The target is a bacterial serine O-acetyltransferase.

Target sequence: MYPYNSVIYCVFLFWLGRIIWLKEAERKLCDKIYYLNKALNAVDLLYEIELPNIWSCEHPVGAVMGRAKYGNRFYFCQGCTVGGNYNKDGELIYPIIGDDVMMYSDSKIVGASVIGNNVSMAANSYVINTNIPDNSIVFGQGLNIVIKEKH

Starting binder sequence: DDDEDDELFEIFFRFLAFLVRELSGDDDDDDDDDEEVDRLLDLFIEAMEMLKESFRASEDQRDMGDVLDVLIETLKSKNRSEVRRKVRRFLDQ

The structures and binding effects described here all come from computation; none has been measured in a laboratory.

### Trial 1: positions 43 and 54

I'd be glad to know whether the binder with the mutations leucine 43 to alanine and serine 54 to glutamine loses or gains affinity relative to the starting design. Both positions lie on the binder's second helix. Leu43 makes only light contact with the target, around Leu16, Ile19, Ile20, Lys23 and Glu24. Ser54 hydrogen-bonds to the backbone of the target's Asn53 and Trp55.

Result: It is predicted to lose affinity, by a wide margin, so the starting design remains the best. The model offers no reliable placement for either new side chain. One possible reason is size: glutamine is much longer than the serine it replaces. The trial can't separate the two mutations.

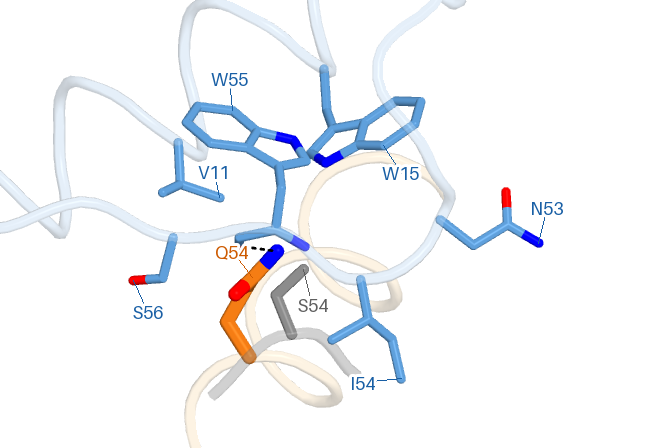
Serine 54 to glutamine, with the old side chain in gray, the new one in orange and target residues including Trp15, Asn53 and Trp55 in blue. The close-ups each come from a single predicted structure, whose polar contacts are dashed; the description keeps to bonds found in a majority of the models.

### Trial 2: positions 22 and 43

What happens to binding of the target when the binder carries glutamate 22 to lysine and leucine 43 to glutamine? Glu22, on the binder's first helix, packs against the target's Lys32 and forms a salt bridge with it. Leu43 has the same light contacts as before.

Result: Binding probably deteriorates, and badly; the best design so far stays as it was. Again the modelled complex can't be trusted in detail. Lysine 22 would bring a positive charge towards the target's positive Lys32, so repulsion is a plausible cause, though the polar glutamine may also contribute.

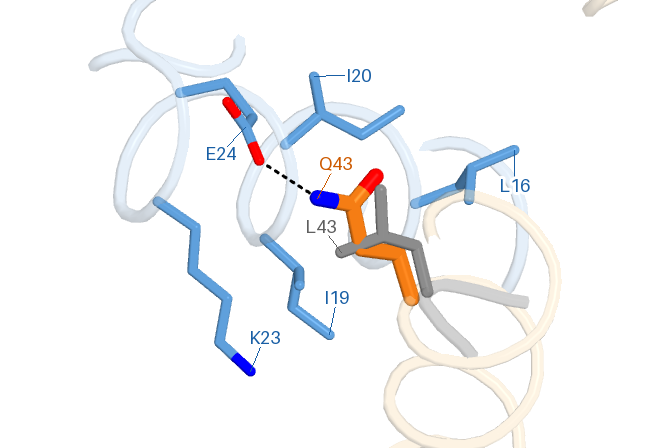
Leucine 43 to glutamine, beside the target's Leu16, Ile19, Ile20, Lys23 and Glu24.

### Trial 3: positions 23 and 53

Is the variant with leucine 23 to phenylalanine and glutamate 53 to glutamine worse at binding than the best design so far? Leu23, on the first helix, packs against the target's Leu29. Glu53, on the second, only grazes the target's Ile54.

Result: No, the two are predicted to be comparable, and the mutations are not carried forward. Phe23 keeps Leu29 and adds contact with the target's Glu26, while Gln53 packs more fully on Ile54. These small gains may simply be too minor to matter.

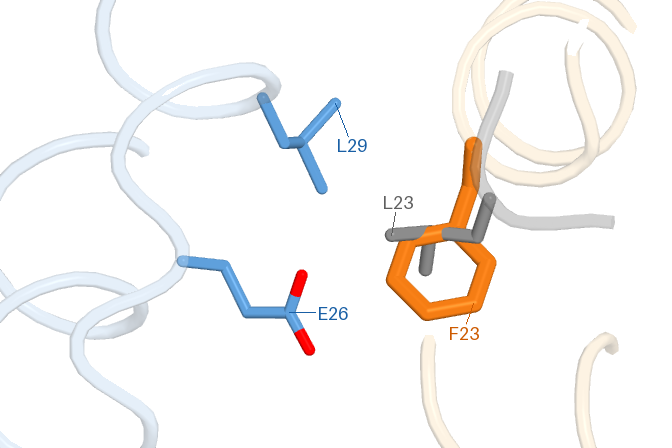
Leucine 23 to phenylalanine, next to the target's Glu26 and Leu29.

### Trial 4: positions 46 and 47

Does the variant with glutamate 46 to lysine and alanine 47 to leucine lose or gain affinity relative to the best design so far? These are neighbors on the second helix. Glu46 packs on the target's Ile19 and forms a salt bridge with its Lys23. Ala47 sits against Phe12, Trp15 and Leu16 of the target.

Result: It is predicted to lose affinity heavily, and the best design so far is unchanged. No dependable pose emerges. Lysine 46 would swap an attraction to Lys23 for a repulsion, which may explain part of the loss; the bulkier leucine is a second suspect.

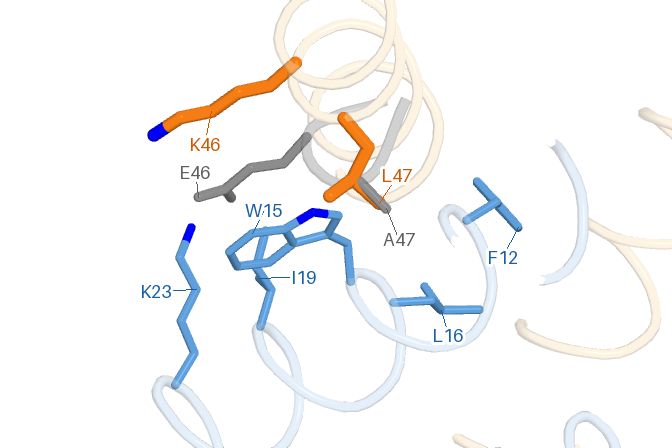
Glutamate 46 to lysine and alanine 47 to leucine, with the target's Phe12, Trp15, Leu16, Ile19 and Lys23.

### Trial 5: positions 23 and 57

What happens to binding when the binder carries leucine 23 to valine and alanine 57 to isoleucine? Leu23 packs on the target's Leu29. Ala57, near the end of the second helix, packs on the target's Ile54.

Result: Binding probably stays level, so neither mutation is kept. Val23 still reaches Leu29. Ile57 holds Ile54 and also packs on the target's Trp55, Ser56, Arg73 and Tyr75. Elsewhere, the binder's Ser54 gives up its hydrogen bond to the Asn53 backbone, and its Phe55 no longer packs on the target's Val7. Gains and losses may roughly cancel.

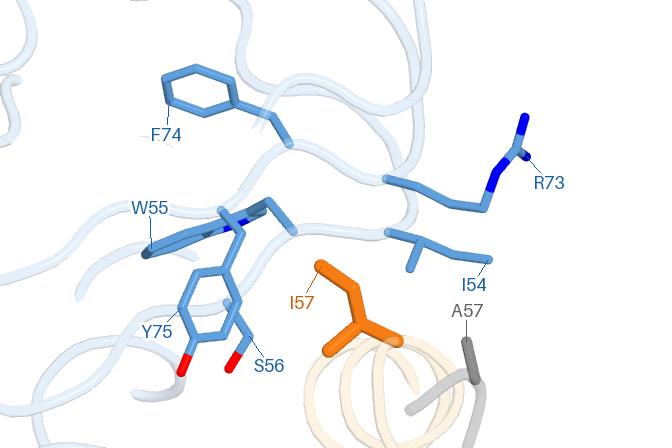
Alanine 57 to isoleucine, with target residues including Ile54, Trp55, Arg73 and Tyr75.

### Trial 6: positions 39 and 57

Is the variant with arginine 39 to tyrosine and alanine 57 to valine worse at binding than the best design so far? Arg39, on the second helix, packs on the target's Glu24 and forms a salt bridge with it. Ala57 packs on Ile54.

Result: Yes, it is predicted to be far worse, and the best design so far stands. Tyr39 still packs on Glu24 and hydrogen-bonds to it, but tyrosine has no positive charge to offer, and the lost salt bridge may be costly. Val57 adds contacts with the target's Arg73 and Tyr75, and the binder's Leu43 gains Lys23. Ser54 again loses its bond to the Asn53 backbone.

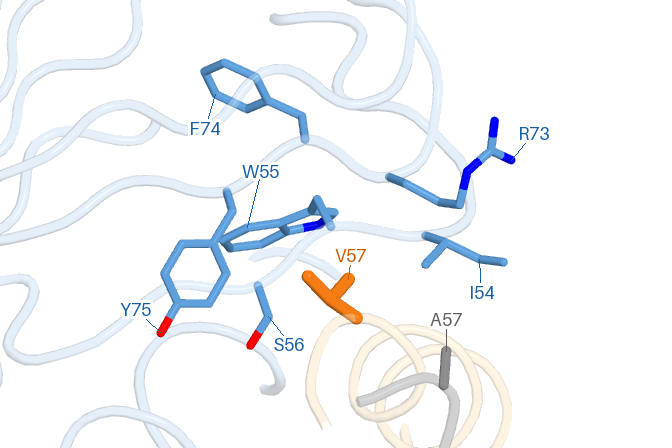
Alanine 57 to valine, the old binder laid onto the new pose, with target residues including Ile54, Arg73 and Tyr75.

### Trial 7: positions 43 and 54

Does the variant with leucine 43 to glutamate and serine 54 to tryptophan lose or gain affinity relative to the best design so far? Leu43 lightly touches a patch that includes the target's Glu24, and Ser54 bonds to the backbone of Asn53 and Trp55.

Result: It is predicted to lose a great deal of affinity, and nothing is carried forward. The model can't settle on a pose. Tryptophan is far bulkier than serine, so crowding is a reasonable guess, but glutamate 43 also brings a negative charge near Glu24.

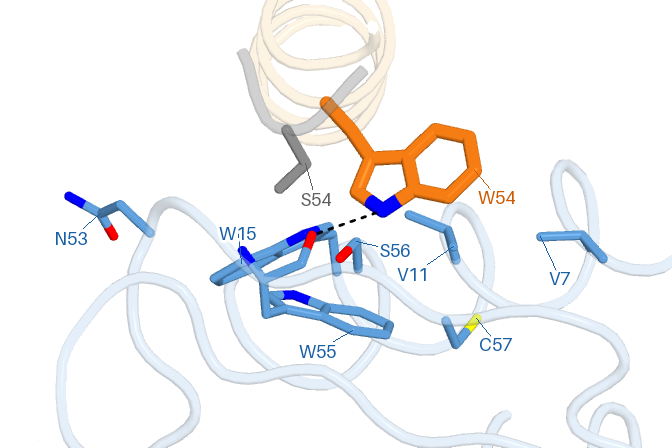
Serine 54 to tryptophan, with target residues including Trp15, Asn53, Trp55 and Cys57.

### Trial 8: positions 47 and 57

What happens to binding when the binder carries alanine 47 to leucine and alanine 57 to phenylalanine? Ala47 packs on the target's Phe12, Trp15 and Leu16, and Ala57 on its Ile54.

Result: Binding probably deteriorates sharply, leaving the best design so far in place. The whole pose shifts. Leu47 trades Phe12 for Ile19, and Phe57 spreads over Ile54, Trp55, Ser56, Arg73 and Tyr75. Meanwhile the binder's Phe15 loses Leu13 and Leu36, and its Glu22 stops packing on Lys32. The added bulk may be pushing the helices out of place.

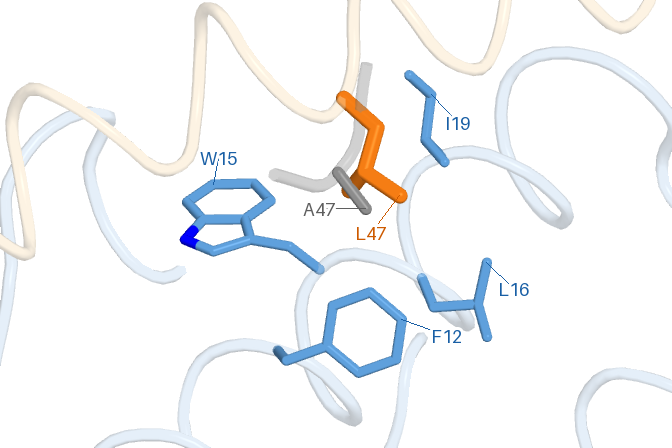
Alanine 47 to leucine, against the target's Phe12, Trp15, Leu16 and Ile19.

### Trial 9: positions 47 and 58

Is the variant with alanine 47 to tryptophan and serine 58 to phenylalanine worse at binding than the best design so far? Ala47 has the contacts just described. Ser58, in the loop after the second helix, hardly meets the target's Tyr75.

Result: Yes, much worse by prediction, and the best design so far holds. Neither new side chain can be placed with confidence. Tryptophan is the largest side chain there is, and may be too big for alanine's place.

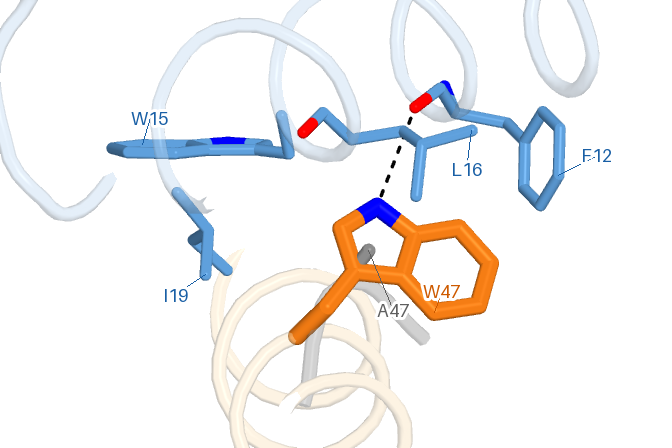
Alanine 47 to tryptophan, against the target's Phe12, Trp15, Leu16 and Ile19.

### Trial 10: positions 19 and 43

Does the variant with leucine 19 to valine and leucine 43 to lysine lose or gain affinity relative to the best design so far? Leu19, on the first helix, makes slight contact with the target's Leu16 and Leu29. Leu43 lightly touches its familiar patch.

Result: Neither gain nor loss is predicted, so the mutations are dropped. Lys43 packs on the target's Ile20 and Glu24 and forms a salt bridge with Glu24, as opposite charges allow. Val19 remains a marginal contact. The binder's Glu22 stops packing on Lys32, which may offset the new bridge.

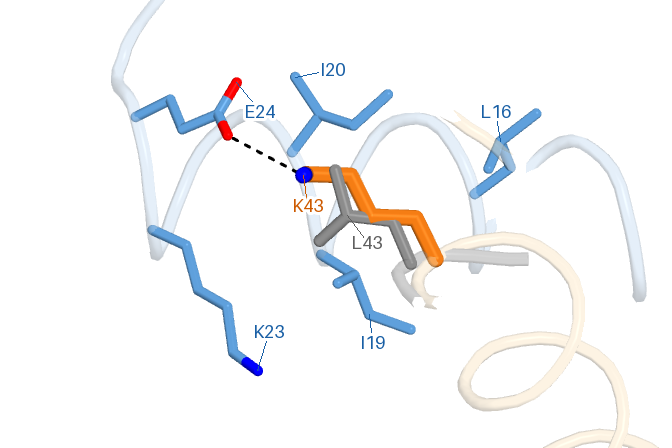
Leucine 43 to lysine, beside the target's Leu16, Ile19, Ile20, Lys23 and Glu24.

### Trial 11: positions 22 and 47

What happens to binding when the binder carries glutamate 22 to phenylalanine and alanine 47 to glutamate? Glu22 pairs with the target's Lys32, while Ala47 rests on Phe12, Trp15 and Leu16.

Result: Binding probably deteriorates severely, and the best design so far is kept. There is no trustworthy pose to inspect. Glutamate 47 would set a charge against a largely greasy surface, a likely problem, and phenylalanine 22 can't form a salt bridge.

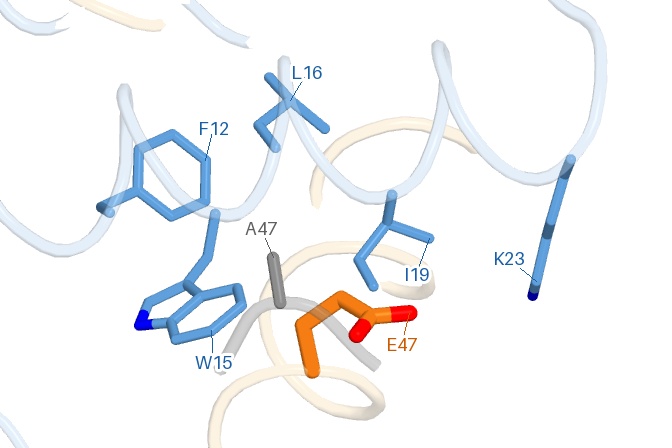
Alanine 47 to glutamate, with the target's Phe12, Trp15, Leu16, Ile19 and Lys23.

### Trial 12: positions 44 and 51

Is the variant with phenylalanine 44 to alanine and leucine 51 to methionine worse at binding than the best design so far? Both residues are on the second helix. Phe44 packs on the target's Phe12 and Leu16, and Leu51 on its Ile8, Val11 and Phe12.

Result: No, it is predicted to be better, and both mutations are carried forward. Ala44 keeps Phe12 but gives up Leu16; Met51 keeps all three of its partners. The binder's Phe15 also gains the target's Phe12, and its Glu7 a hydrogen bond to Tyr4. The smaller alanine may let the helices settle more closely, but the contacts don't show which mutation helps.

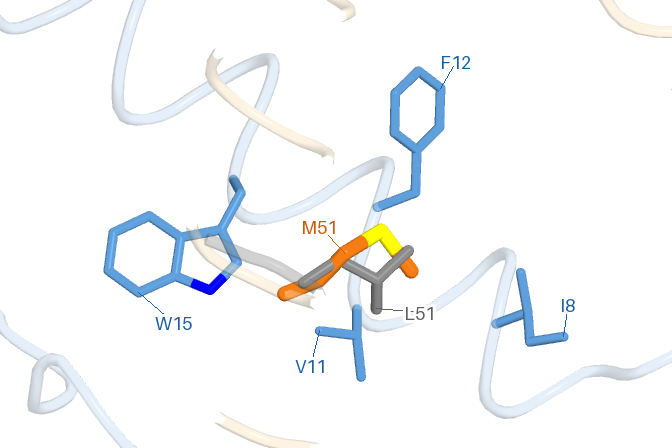
Leucine 51 to methionine, among the target's Ile8, Val11, Phe12 and Trp15.

### Trial 13: positions 15 and 19

Does the variant with phenylalanine 15 to methionine and leucine 19 to valine lose or gain affinity relative to the best design so far? Both are on the first helix. Phe15 packs on the target's Phe12, Leu13, Leu16 and Leu36, while Leu19 only brushes Leu16, Leu29 and Ile33.

Result: It is predicted to gain affinity, and both mutations join the best design so far. Met15 packs on the target's Ile8, Tyr9 and Phe12, and Val19 on Phe12 and Leu13. The binder's own Phe12 and Phe18 gain Ile8 and Tyr9 respectively, though Glu7 loses its bond to Tyr4. Flexible methionine may suit this greasy surface, but the pair was not separated.

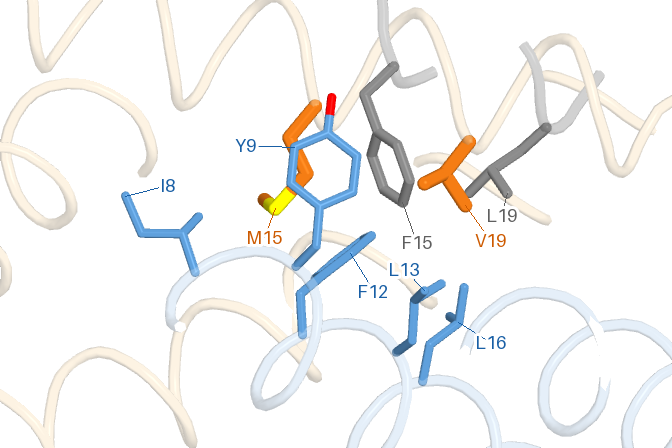
Phenylalanine 15 to methionine and leucine 19 to valine, the old binder laid onto the new pose, with the target's Ile8, Tyr9, Phe12, Leu13 and Leu16.

### Trial 14: positions 50 and 58

What happens to binding when the binder carries methionine 50 to lysine and serine 58 to leucine? Met50, on the second helix, packs on the target's Trp15 and Asn53. Ser58 has no lasting contact.

Result: Binding probably stays level, so the best design so far is unchanged. Lys50 still packs on Trp15 and hydrogen-bonds to Asn53, and Leu58 packs on Tyr75. Lysine's long chain can serve both greasy and polar neighbors, which may be why the swap costs nothing.

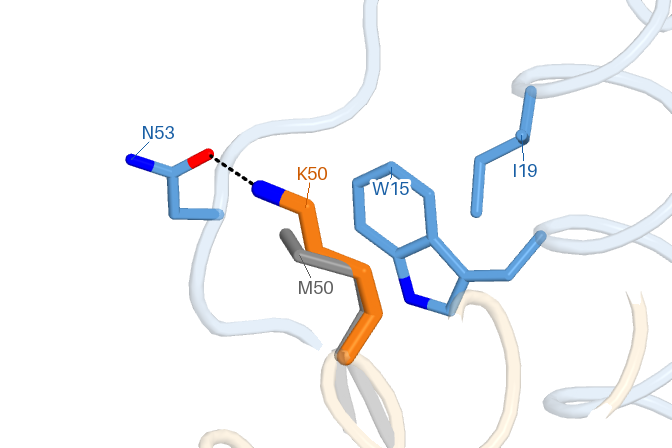
Methionine 50 to lysine, near the target's Trp15, Ile19 and Asn53.

### Trial 15: positions 18 and 54

Is the variant with phenylalanine 18 to aspartate and serine 54 to glutamine worse at binding than the best design so far? Phe18, on the first helix, packs on the target's Tyr9 and Leu40. Ser54 bonds to the backbone of Asn53 and Trp55.

Result: Yes, it is predicted to be far worse, and neither mutation is kept. Asp18 hydrogen-bonds to Tyr9 but loses Leu40, and a charged side chain is a poor substitute for a greasy one there. Gln54 bonds to Trp15 and Trp55 yet drops the Asn53 backbone. Either change could be to blame.

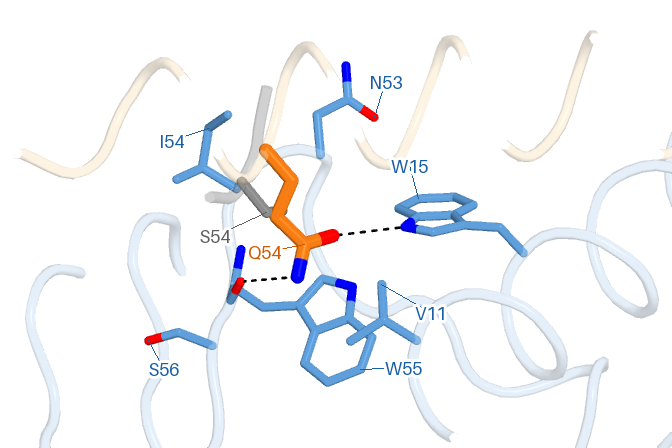
Serine 54 to glutamine, with target residues including Trp15, Asn53, Ile54 and Trp55.

### The overall best design

The best design is the one from trial 13. It differs from the start by phenylalanine 15 to methionine, leucine 19 to valine, phenylalanine 44 to alanine and leucine 51 to methionine, and is predicted to bind far better than the start.

Final binder sequence: DDDEDDELFEIFFRMLAFVVRELSGDDDDDDDDDEEVDRLLDLAIEAMEMMKESFRASEDQRDMGDVLDVLIETLKSKNRSEVRRKVRRFLDQ

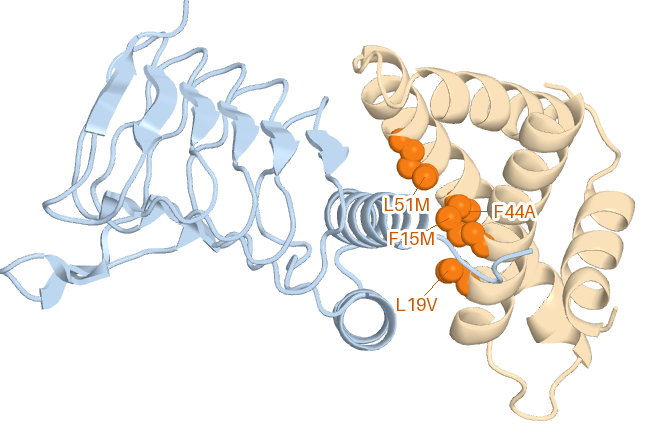
The whole final complex, with the target in pale blue, the binder in pale orange and the side chains that differ from the start as orange spheres.

### What this target wants from a binder

The predictions favor two binder helices laid on a greasy target surface built around Ile8, Tyr9, Phe12, Trp15 and Leu16. Positions 15, 18, 19 and 51 call for greasy side chains: methionine at 15 and 51 and valine at 19 belong to the best design, and aspartate at 18 appears only in a much weaker variant. Small size seems to matter on the second helix. Alanine at 44 came with a gain, and leucine, tryptophan and glutamate at 47 all came with large losses, though always beside another mutation.

Around this core, charge should complement the target. Arg39 faces Glu24 and Glu26, and Glu46 faces Lys23; the variants that gave up these charges fared badly, again in company. Glu22 looks worth keeping near Lys32, although in the final model only its backbone bonds there. Position 43 accepts leucine or lysine, while alanine, glutamine and glutamate appear only in losing pairs.

At 54, the predictions favor compact serine, which reaches the backbone of Asn53 and Trp55; glutamine and tryptophan never appear in a variant that holds level. Positions 23, 50 and 53 tolerate the changes tried. At 57, extra contacts brought no predicted gain, a reminder that touching more of the target is not the same as binding it better.